The target is a 4Fe-4S dicluster domain-containing protein from Bacillota.

Target sequence: MDIKQEKPLTEKTEKPHPLSAMPKSKHIVVDTEACGGCLTCEFACSARHFEGVCNADYSAIQIGADMLDYHFDAAVCRQCRSASCVAVCKKGALKFDEHTGARYVDKELCIGCGLCVKACPFSDEKNPLIRRVRIGKKQVIVKCDLCHGFEDGPLCIKICPKQAVSLK

Starting binder sequence: QYLFSEFHDPRNRSFSFLLDDRYYYGFIDRDGKVLTASADSLDDLRDAVRKAARENGYPVEDVPDVPQ

Modelled complex:
């Protein structure tokens, strides 16, 4: 009996290109009019991704809070099609998760060089969607990965007491 | 894993949540200084919050209590 064979799963396309090849993905959005500035999402993100450590600096979602004017801003990775972070990574540590659509950092491959931080066209000091953070003696890249690897999905959405966080 | 967030008050900015059978608490004062604690039970969390308050120089009564 002849076996019909699909293309080998390991065959690479001959036209890799970093920007238009990335699928459109949903991403975390914060309704800043609904946000109360409690930072629960930051501490939950930190605890989930860093073994129960609660440090807002380890959170991929960053809430800017002005408690005098009750004005809140949010910075979180857009999971964009451009994926400049993936394109510049020399270690192949920035990967795509098909289940969630996340562009995520493989901690086993990442050396903490920060090229991805500099390459992101949407991130800067005022809007830090991706950051290089010192944790102990290591430099770690912190960006939203849609909680890939967790079956219950994005924790920040579920934990927000104002229901201000969603996936769009 | 069971997950909930409890009250927060923007002026007091406190929260608690349960993640992977461990309870977490956070308090952020008006200057943005942060106090956190975690424990395997609510009773142990209450004790951990009081200890953290003393260690950080807060009068215990100035730190929002863990919800019942």
């Amino acid at each position: 009996m002849d076996i019909k064979q699909e293309k080998p799963l390991t065959e690479k396309t001959e036209k890799p290109h970093p920007l238009s090849a990335m699928p459109k993905s949903k991403h975390i959005v914060v309704d800043t009019e609904a946000c109360g500035g409690c930072l629960t999402c930051e501490f939950a993100c930190s605890a989930r991704h860093f073994e129960g450590v609660c440090n807002a600096d380890y959170s991929a979602i960053q809430i800017g809070a002005d408690m005098l004017d009750y004005h809140f801003d949010a910075a979180v990775c857009r999971q964009c099609r451009s994926a400049s972070c993936v394109a510049v990574c020399k270690k192949g540590a920035l990967k795509f998760d098909e289940h969630t659509g996340a562009r995520y950092v493989d901690k086993e491959l990442c050396i903490g060089c920060g090229l991805c931080v500099k390459a992101c066209p949407f991130s800067d000091e005022k809007n830090p969607l991706i950051r290089r953070v010192r944790i102990g003696k290591k430099q770690v890249i912190v960006k939203c990965d849609l909680c890939h690897g967790f079956e219950d999905g994005p924790l920040c959405i579920k934990i927000c007491p104002k229901q201000a966080v969603s996936l769009k | 894993q069971y997950l909930f967030s409890e009250f927060h008050d923007p002026r007091n900015r406190s929260f608690s949540f349960l993640l992977d059978d461990r309870y977490y608490y956070g308090f952020i004062d008006r200057d943005g200084k942060v106090l956190t604690a975690s424990a395997d039970s609510l009773d142990d969390l209450r004790d951990a919050v009081r200890k953290a308050a003393r260690e950080n120089g807060y009068p215990v009564e100035d730190v929002p209590d863990v919800p019942q």

All structures and effects described here were computed, and none has been confirmed by experiment.

## Mutant 1

The starting binder, the first reference, had leucine 3 changed to histidine and serine 14 to methionine. Leu3, in a loop, had rested against the target's Leu155, Lys158 and Ile159, while Ser14, on strand 1, had no steady partner.

With these mutations, predicted affinity rose, and the mutant became the reference. The binder shifted on the target, but neither new side chain made a lasting contact, so contacts alone did not explain the gain.

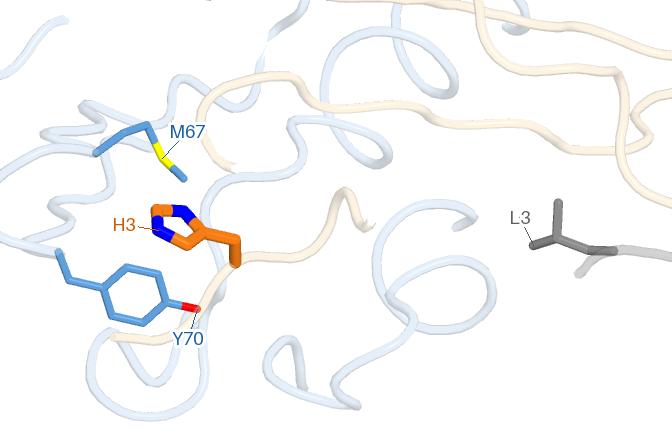
Leucine 3 to histidine, with the old binder overlaid on the new pose, shows the old side chain in gray, the new in orange and target Met67 and Tyr70 in blue. Only one of the repeated predictions is pictured each time, with dashes for its possible hydrogen bonds; some don't hold up in repeat predictions, and the text doesn't count them.

## Mutant 2

Tyrosine 2 went to isoleucine, phenylalanine 4 to tryptophan, phenylalanine 15 to leucine and leucine 19 to asparagine. Loop residues Tyr2 and Phe4 had touched target Lys162, the latter only lightly. On strand 1, Phe15 had packed against target Thr40 and Phe43, and Leu19 against Ala47, Arg48 and Leu155.

The mutant was predicted to rank far below the reference and could not be placed reliably on the target. Losing a ring at 15 and making 19 polar may both have weakened hydrophobic packing.

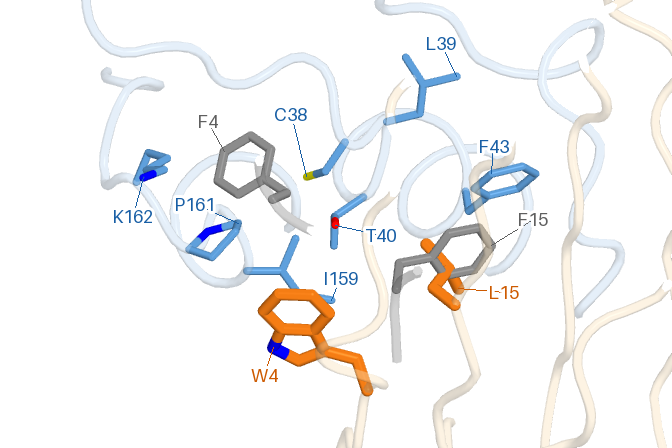
Phenylalanine 15 to leucine and phenylalanine 4 to tryptophan are shown with target Thr40, Phe43 and Lys162.

## Mutant 3

Arginine 13 and phenylalanine 15 both became tyrosine, phenylalanine 17 became leucine, and valine 34 became isoleucine. Loop residue Arg13 had hydrogen-bonded to the backbone of target Gly37 and touched Cys38 and Met67. Phe17, on strand 1, had covered target Phe43, Ala44, Ala47 and Ile159. Phe15 and strand 3's Val34 had also met target Phe43.

Modelled engagement waned sharply, leaving no trustworthy pose. Even conservative swaps might have disturbed the fit when several surrounded the same target ring.

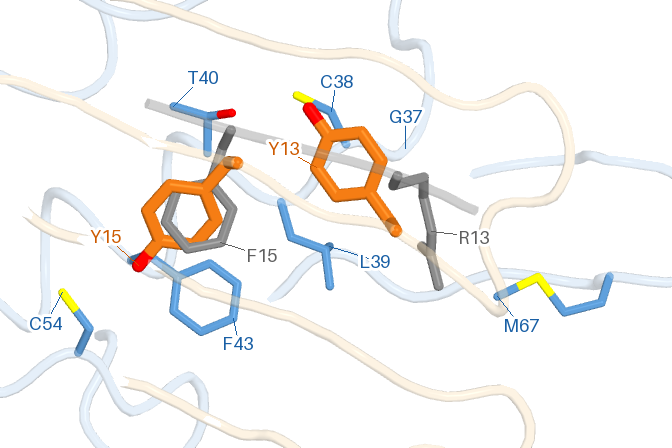
Arginine 13 and phenylalanine 15, each changed to tyrosine, appear with target Gly37, Phe43 and Met67.

## Mutant 4

The mutations were phenylalanine 17 to tryptophan, tyrosine 24 to isoleucine, isoleucine 28 to valine and valine 34 to isoleucine. On strand 2, Tyr24 had lain against target Ala47, Gly52 and Cys54, and Ile28 against Leu39. Phe17 and Val34 had shared target Phe43.

Predicted affinity fell steeply, and the binder's placement became uncertain. All four replacements were hydrophobic, which suggested that shape mattered as well as greasiness.

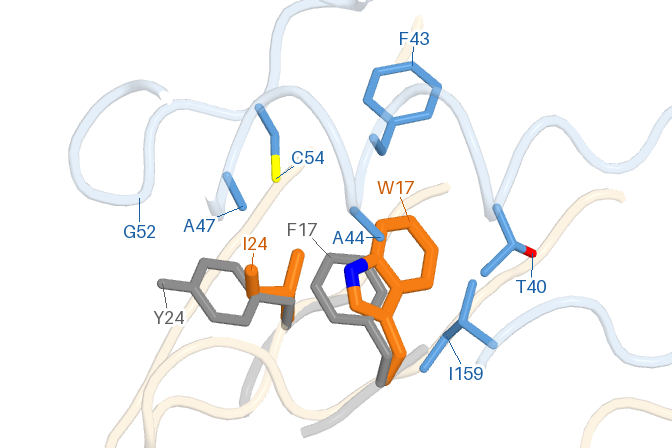
Phenylalanine 17 to tryptophan and tyrosine 24 to isoleucine are overlaid on the earlier pose beside target Phe43, Ala47 and Cys54.

## Mutant 5

Tyrosine 2 became glutamate and leucine 19 became glutamine. They had touched, respectively, target Lys162 and the patch formed by Ala47, Arg48 and Leu155.

The computed ranking was far below the reference, with no dependable pose. Glutamine's amide probably suited that largely nonpolar patch poorly, though losing Tyr2 could also have been responsible.

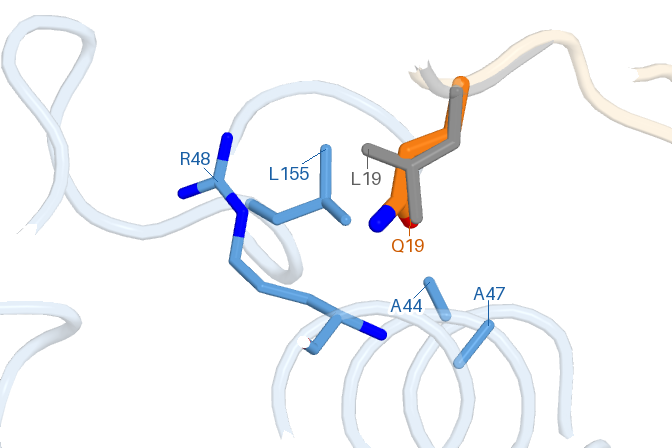
Leucine 19 to glutamine is shown with target Ala47, Arg48 and Leu155.

## Mutant 6

Tyrosine 2, beside target Lys162, went to lysine, and isoleucine 28, against target Leu39, went to glutamate.

Predicted engagement dropped greatly. Lys2 found no steady partner and Glu28 only grazed target Leu39, although binder Pro10 picked up target Tyr70 and Arg13 packed against Gly37 and Leu39. A carboxylate was probably a poor neighbor for leucine, but the two mutations were not separated.

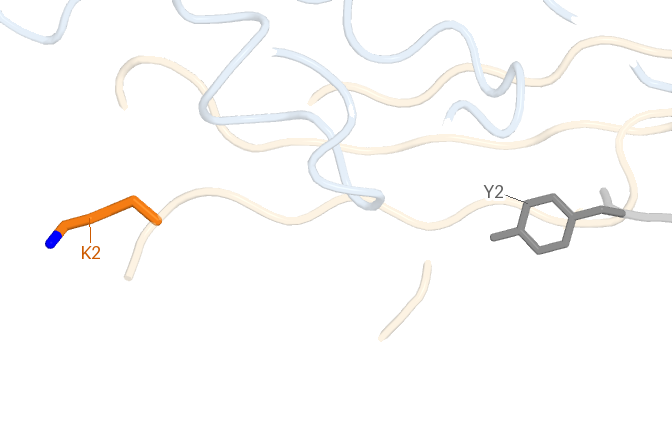
Tyrosine 2 to lysine is shown with the old binder overlaid on the new pose and no target residue near enough to draw.

## Mutant 7

Phenylalanine 4 became isoleucine, arginine 13 serine and phenylalanine 15 tryptophan. Phe4 had brushed target Lys162, Arg13 had bonded to Gly37, and Phe15 had covered Thr40 and Phe43.

Modelled affinity fell and the pose moved. Trp15 kept the old packing and hydrogen-bonded to the backbone of target Cys38, but Ser13 only skimmed Cys38 and Ile4 had no steady partner. Binder His3, Ser5 and Phe7 gained contacts, while Phe17 lost target Phe43. That loss and the missing arginine bond may have outweighed the gains.

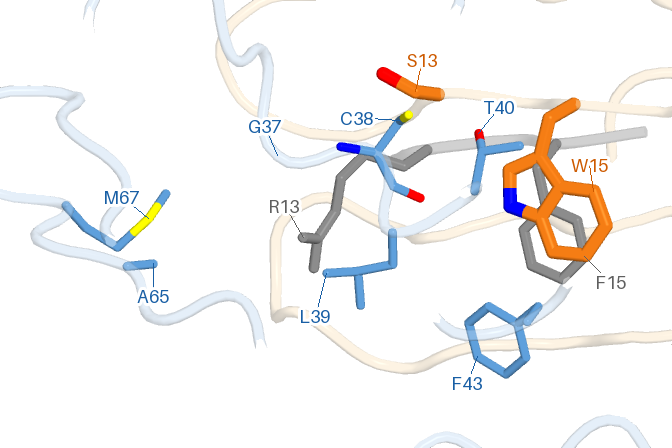
Phenylalanine 15 to tryptophan and arginine 13 to serine appear with target Gly37, Cys38 and Phe43.

## Mutant 8

Phenylalanine 4 went to threonine, phenylalanine 15 to valine, phenylalanine 17 to leucine and threonine 36 to alanine. Phe4 had grazed target Lys162, Phe15 and Phe17 had shared Phe43, and Thr36, on strand 3, had touched Cys54.

The prediction ranked this mutant far beneath the reference and gave no reliable complex. Every side chain shrank, probably leaving the target's helix poorly covered.

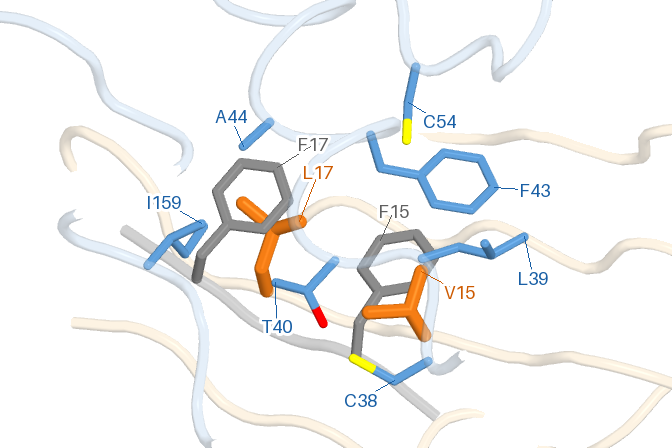
Phenylalanine 17 to leucine and phenylalanine 15 to valine are shown with target Thr40, Phe43 and Ile159.

## Mutant 9

On strand 3, lysine 33 became arginine and serine 38 asparagine. In loops, aspartate 40 became proline and tyrosine 58 phenylalanine. None had steadily touched the target.

Computed engagement intensified, and this mutant became the reference. The pose shifted, Asn38 brushed target Gly52, and binder Phe7 reached target Gly36 and Cys38. The benefit may have been indirect, perhaps from proline stiffening its loop, but no mutation could be singled out.

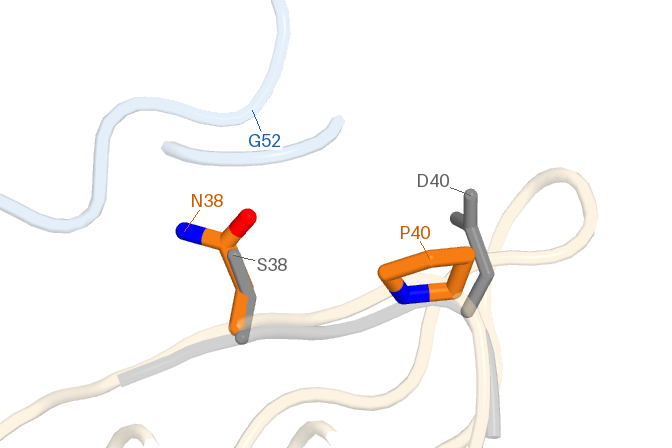
Serine 38 to asparagine and aspartate 40 to proline appear with target Gly52.

## Mutant 10

The loop mutations were histidine 3 to leucine, phenylalanine 4 to tyrosine, arginine 11 to aspartate and aspartate 21 to glycine. Only Arg11 had touched the target, lightly, at Met67.

With these in place, predicted affinity fell. Leu3 packed against target Ile159, the other new residues had no steady partners, and binder Arg13 lost target Met67. Replacing nearby Arg11 with an acid may have unsettled that loop.

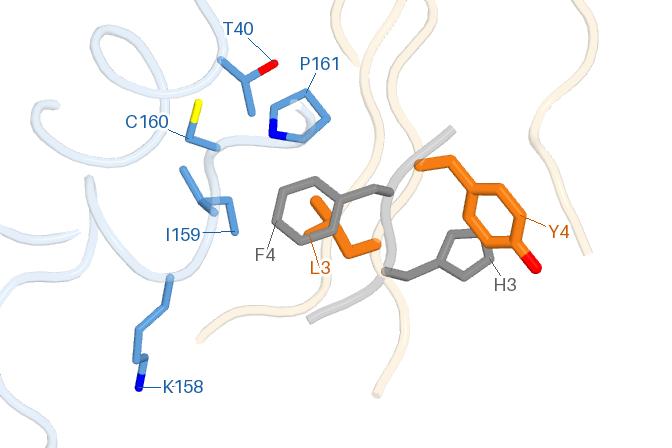
Histidine 3 to leucine and phenylalanine 4 to tyrosine are shown with target Lys158, Ile159 and Pro161.

## Mutant 11

Arginine 33, which had no steady partner, returned to lysine, and valine 34, against target Phe43, became threonine.

The mutant was predicted to rank alongside the reference, which was kept. Lys33 stayed clear, Thr34 only grazed target Phe43, and binder Arg11 gained target Met67 and Leu68. Threonine's valine-like shape may have made it tolerable.

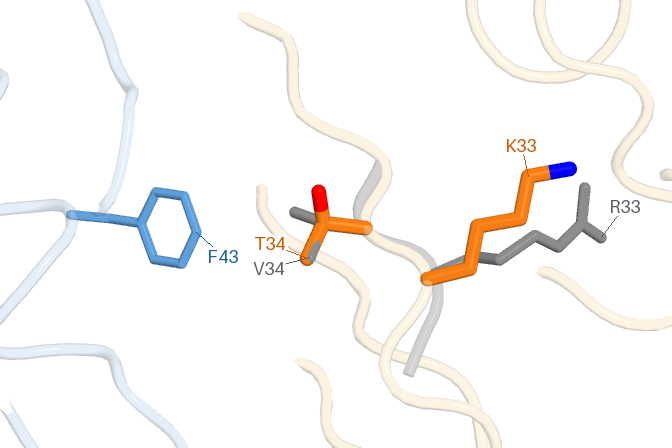
Valine 34 to threonine and arginine 33 to lysine appear with target Phe43.

## Mutant 12

Phenylalanine 15 went to leucine, tyrosine 24 to arginine and isoleucine 28 to phenylalanine. Phe15 had met target Thr40 and Phe43, Tyr24 had covered Ala47, Gly52 and Cys54, and Ile28 had touched Leu39.

Modelled engagement weakened severely, and no credible pose emerged. Among several possible causes, a charged, flexible arginine seemed a poor substitute for a flat ring over small, uncharged residues.

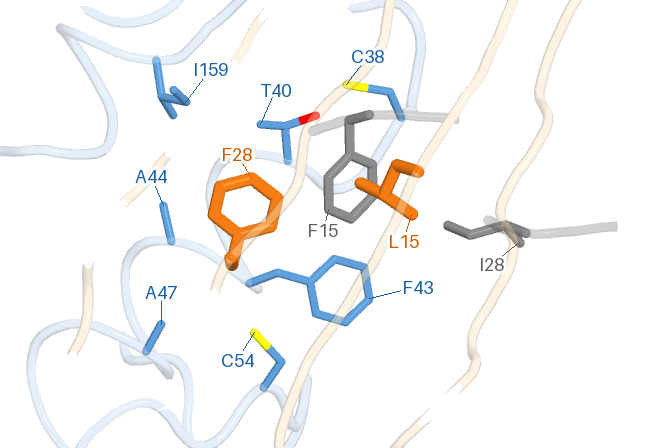
Phenylalanine 15 to leucine and isoleucine 28 to phenylalanine are shown with target Thr40, Phe43 and Cys54.

## Mutant 13

Proline 10, in a loop against target Tyr70, became arginine, and valine 34, against target Phe43, became alanine.

Expected affinity declined. Arg10 still met target Tyr70, while Ala34 scarcely reached Phe43, which binder Ile28 now touched. Either a looser loop or thinner packing could have been the cause.

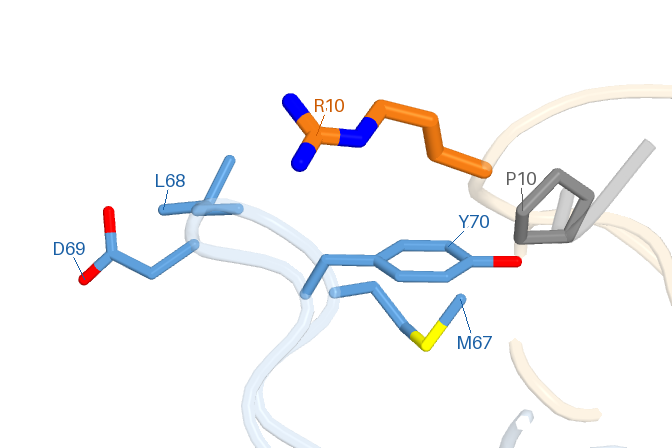
Proline 10 to arginine appears with target Met67 and Tyr70.

## Mutant 14

Tyrosine 2 went to leucine, phenylalanines 15 and 17 to tyrosine, and tyrosine 24 to asparagine. Tyr2 had no steady partner in this reference. Phe15 had touched target Thr40 and Phe43, Phe17 had touched Thr40, Ala44 and Ile159, and Tyr24 had covered Ala47, Gly52 and Cys54.

The computed ranking was far below the reference, and the pose was unreliable. Burying two hydroxyls may have been costly, as may losing the ring at 24.

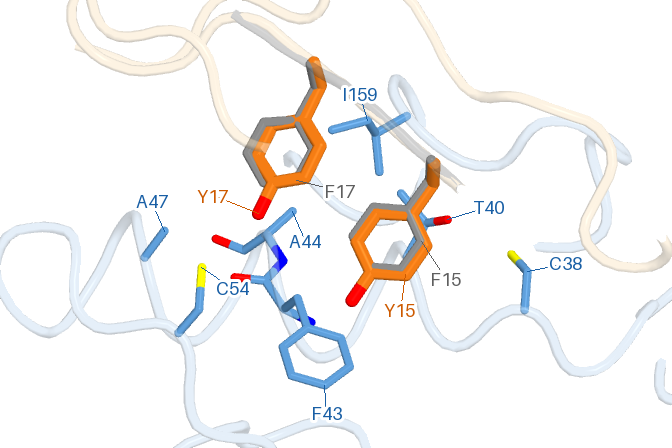
Phenylalanines 17 and 15, each changed to tyrosine, are overlaid on the earlier pose beside target Thr40, Phe43 and Ile159.

## Mutant 15

Phenylalanine 4, phenylalanine 17 and leucine 19 all became tyrosine, and tyrosine 24 became isoleucine. Phe4 had no steady partner, Phe17 had met target Thr40, Ala44 and Ile159, and Leu19 and Tyr24 had shared target Ala47.

Predicted engagement fell away sharply, with no convincing placement. The larger side chains at 17 and 19 may have crowded the target's helices.

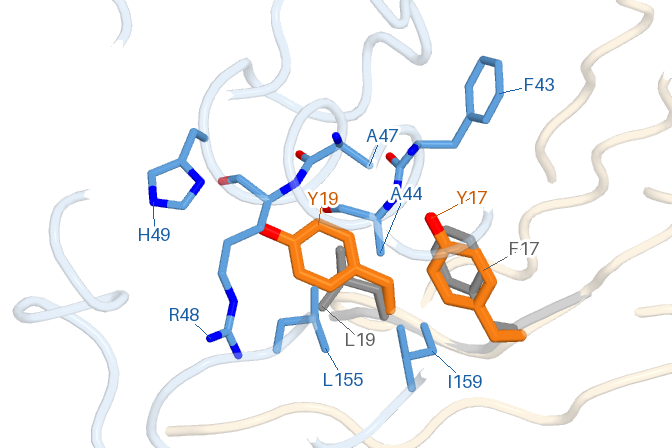
Leucine 19 and phenylalanine 17, each changed to tyrosine, are overlaid on the earlier pose beside target Ala47, Leu155 and Ile159.

## Mutant 16

Phenylalanine 15 went to leucine, phenylalanine 17 to lysine, leucine 19 to isoleucine and valine 34 to threonine. Phe15 and Val34 had touched target Phe43, Phe17 had reached Ala44 and Ile159, and Leu19 had met Ala47, Arg48 and Leu155.

Computed affinity plunged, and the pose was uncertain. Thr34 had been tolerated earlier, so suspicion fell on strand 1, especially the charge placed among nonpolar neighbors at 17.

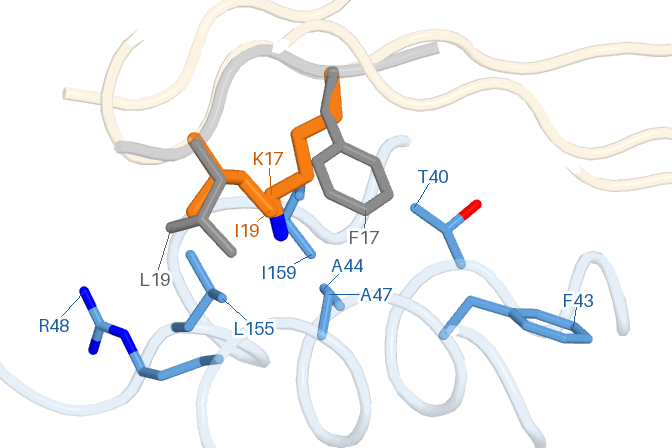
Phenylalanine 17 to lysine and leucine 19 to isoleucine are overlaid on the earlier pose beside target Ala44, Leu155 and Ile159.

## Mutant 17

Proline 10 became arginine, aspartate 20 glycine and phenylalanine 58 isoleucine. Of these loop residues, only Pro10 had steadily touched the target, at Tyr70.

The mutant was predicted to rank below the reference. Arg10 kept that contact and the others gained none, so contacts offered no explanation. Both mutants carrying Arg10 had declined, hinting that proline helped shape the loop.

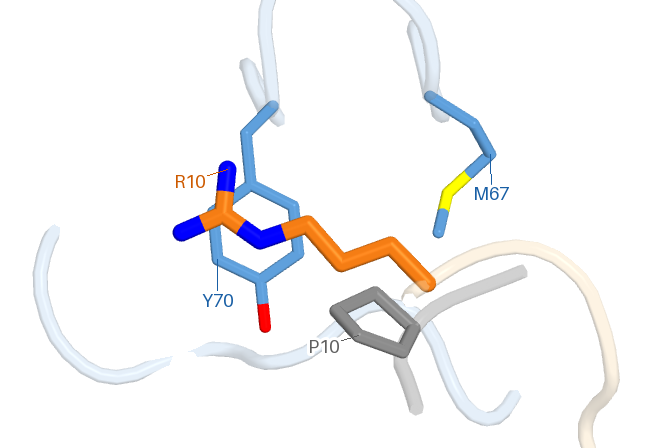
Proline 10 to arginine is shown with target Met67 and Tyr70.

## Mutant 18

Aspartate 9 went to serine, asparagine 12 to isoleucine and aspartate 21 to glycine. All sat in loops without steady target contacts.

Modelled engagement strengthened, making this mutant the reference. The new residues also lacked partners. Binder His8 gained target Pro161, while Phe7 lost target Gly36 and Cys38, and Arg13 lost Cys38. Loop rearrangement may have helped, though the contacts did not show why. Gly21 had also appeared in the lower-ranked mutant 10.

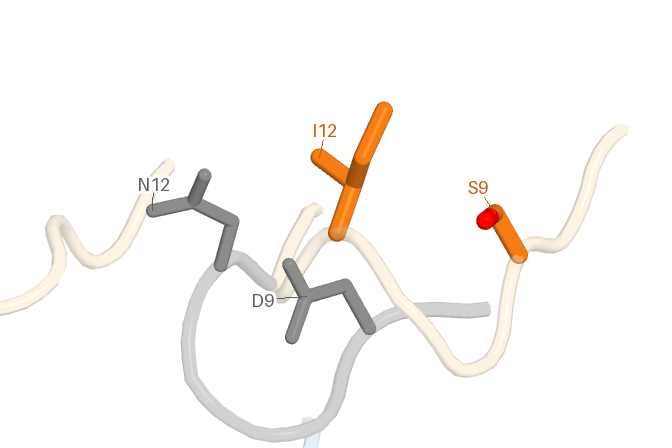
Aspartate 9 to serine and asparagine 12 to isoleucine are shown with the old binder overlaid on the new pose and no target residue near enough to draw.

## Mutant 19

Arginine 13 became tryptophan, phenylalanine 15 leucine and phenylalanine 17 tyrosine. Arg13 had bonded to target Gly37 and touched Met67. Phe15 had covered target Thr40 and Phe43, and Phe17 had covered Phe43, Ala44, Ala47 and Ile159.

Predicted affinity dropped steeply, and no reliable pose remained. The likely cause was disturbing a hydrogen bond and both central rings together.

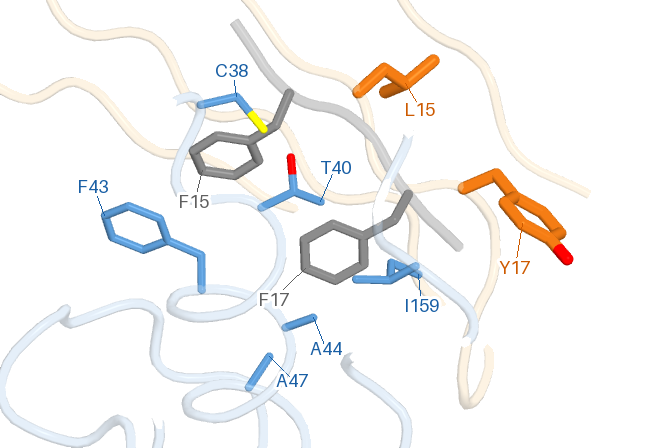
Phenylalanine 17 to tyrosine and phenylalanine 15 to leucine are overlaid on the earlier pose beside target Thr40, Phe43 and Ile159.

## What the predictions favored

Mutant 18 was the best design, carrying the mutations of mutants 1, 9 and 18. It was predicted to rank far above the start, with a confidently modelled interface.

Final binder sequence: QYHFSEFHSPRIRMFSFLLDGRYYYGFIDRDGRVLTANAPSLDDLRDAVRKAARENGFPVEDVPDVPQ

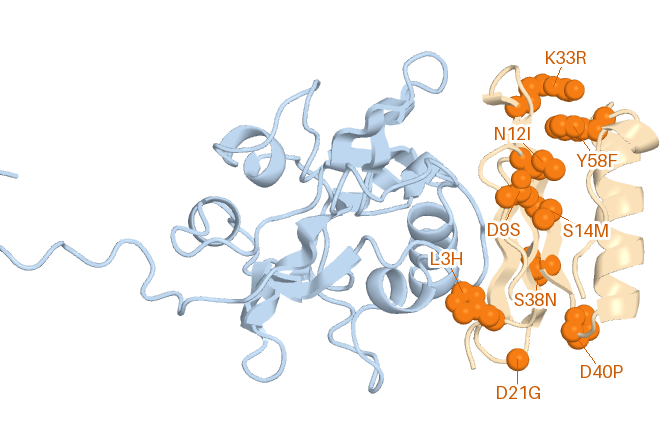
The final complex shows the target in pale blue, the binder in pale orange and side chains differing from the start as orange spheres.

The predictions favored a hydrophobic strand face over the target's helices: phenylalanine at binder position 15 against Thr40 and Phe43, phenylalanine at 17 against Phe43, Ala44, Ala47 and Ile159, and leucine at 19 against Ala47, Arg48 and Leu155. Beside these, they favored a tyrosine ring at 24 over target Ala47, Gly52 and Cys54, isoleucine at 28 against Leu39, and compact, branched side chains at 34 and 36 near Phe43.

At the edges of the final model, binder Arg13 hydrogen-bonded to the backbone of target Gly37, and Tyr2 bonded to Asp152 while packing against Leu155, Lys158 and Ile159. Binder His3 and His8 touched target Ile159 and Pro161, respectively.

The predictions disfavored adding charge or polarity to the central face, or resizing its side chains, although these mutations always came in groups and individual blame remained uncertain. They favored keeping that face intact and varying the residues around it, where all the computed gains arose.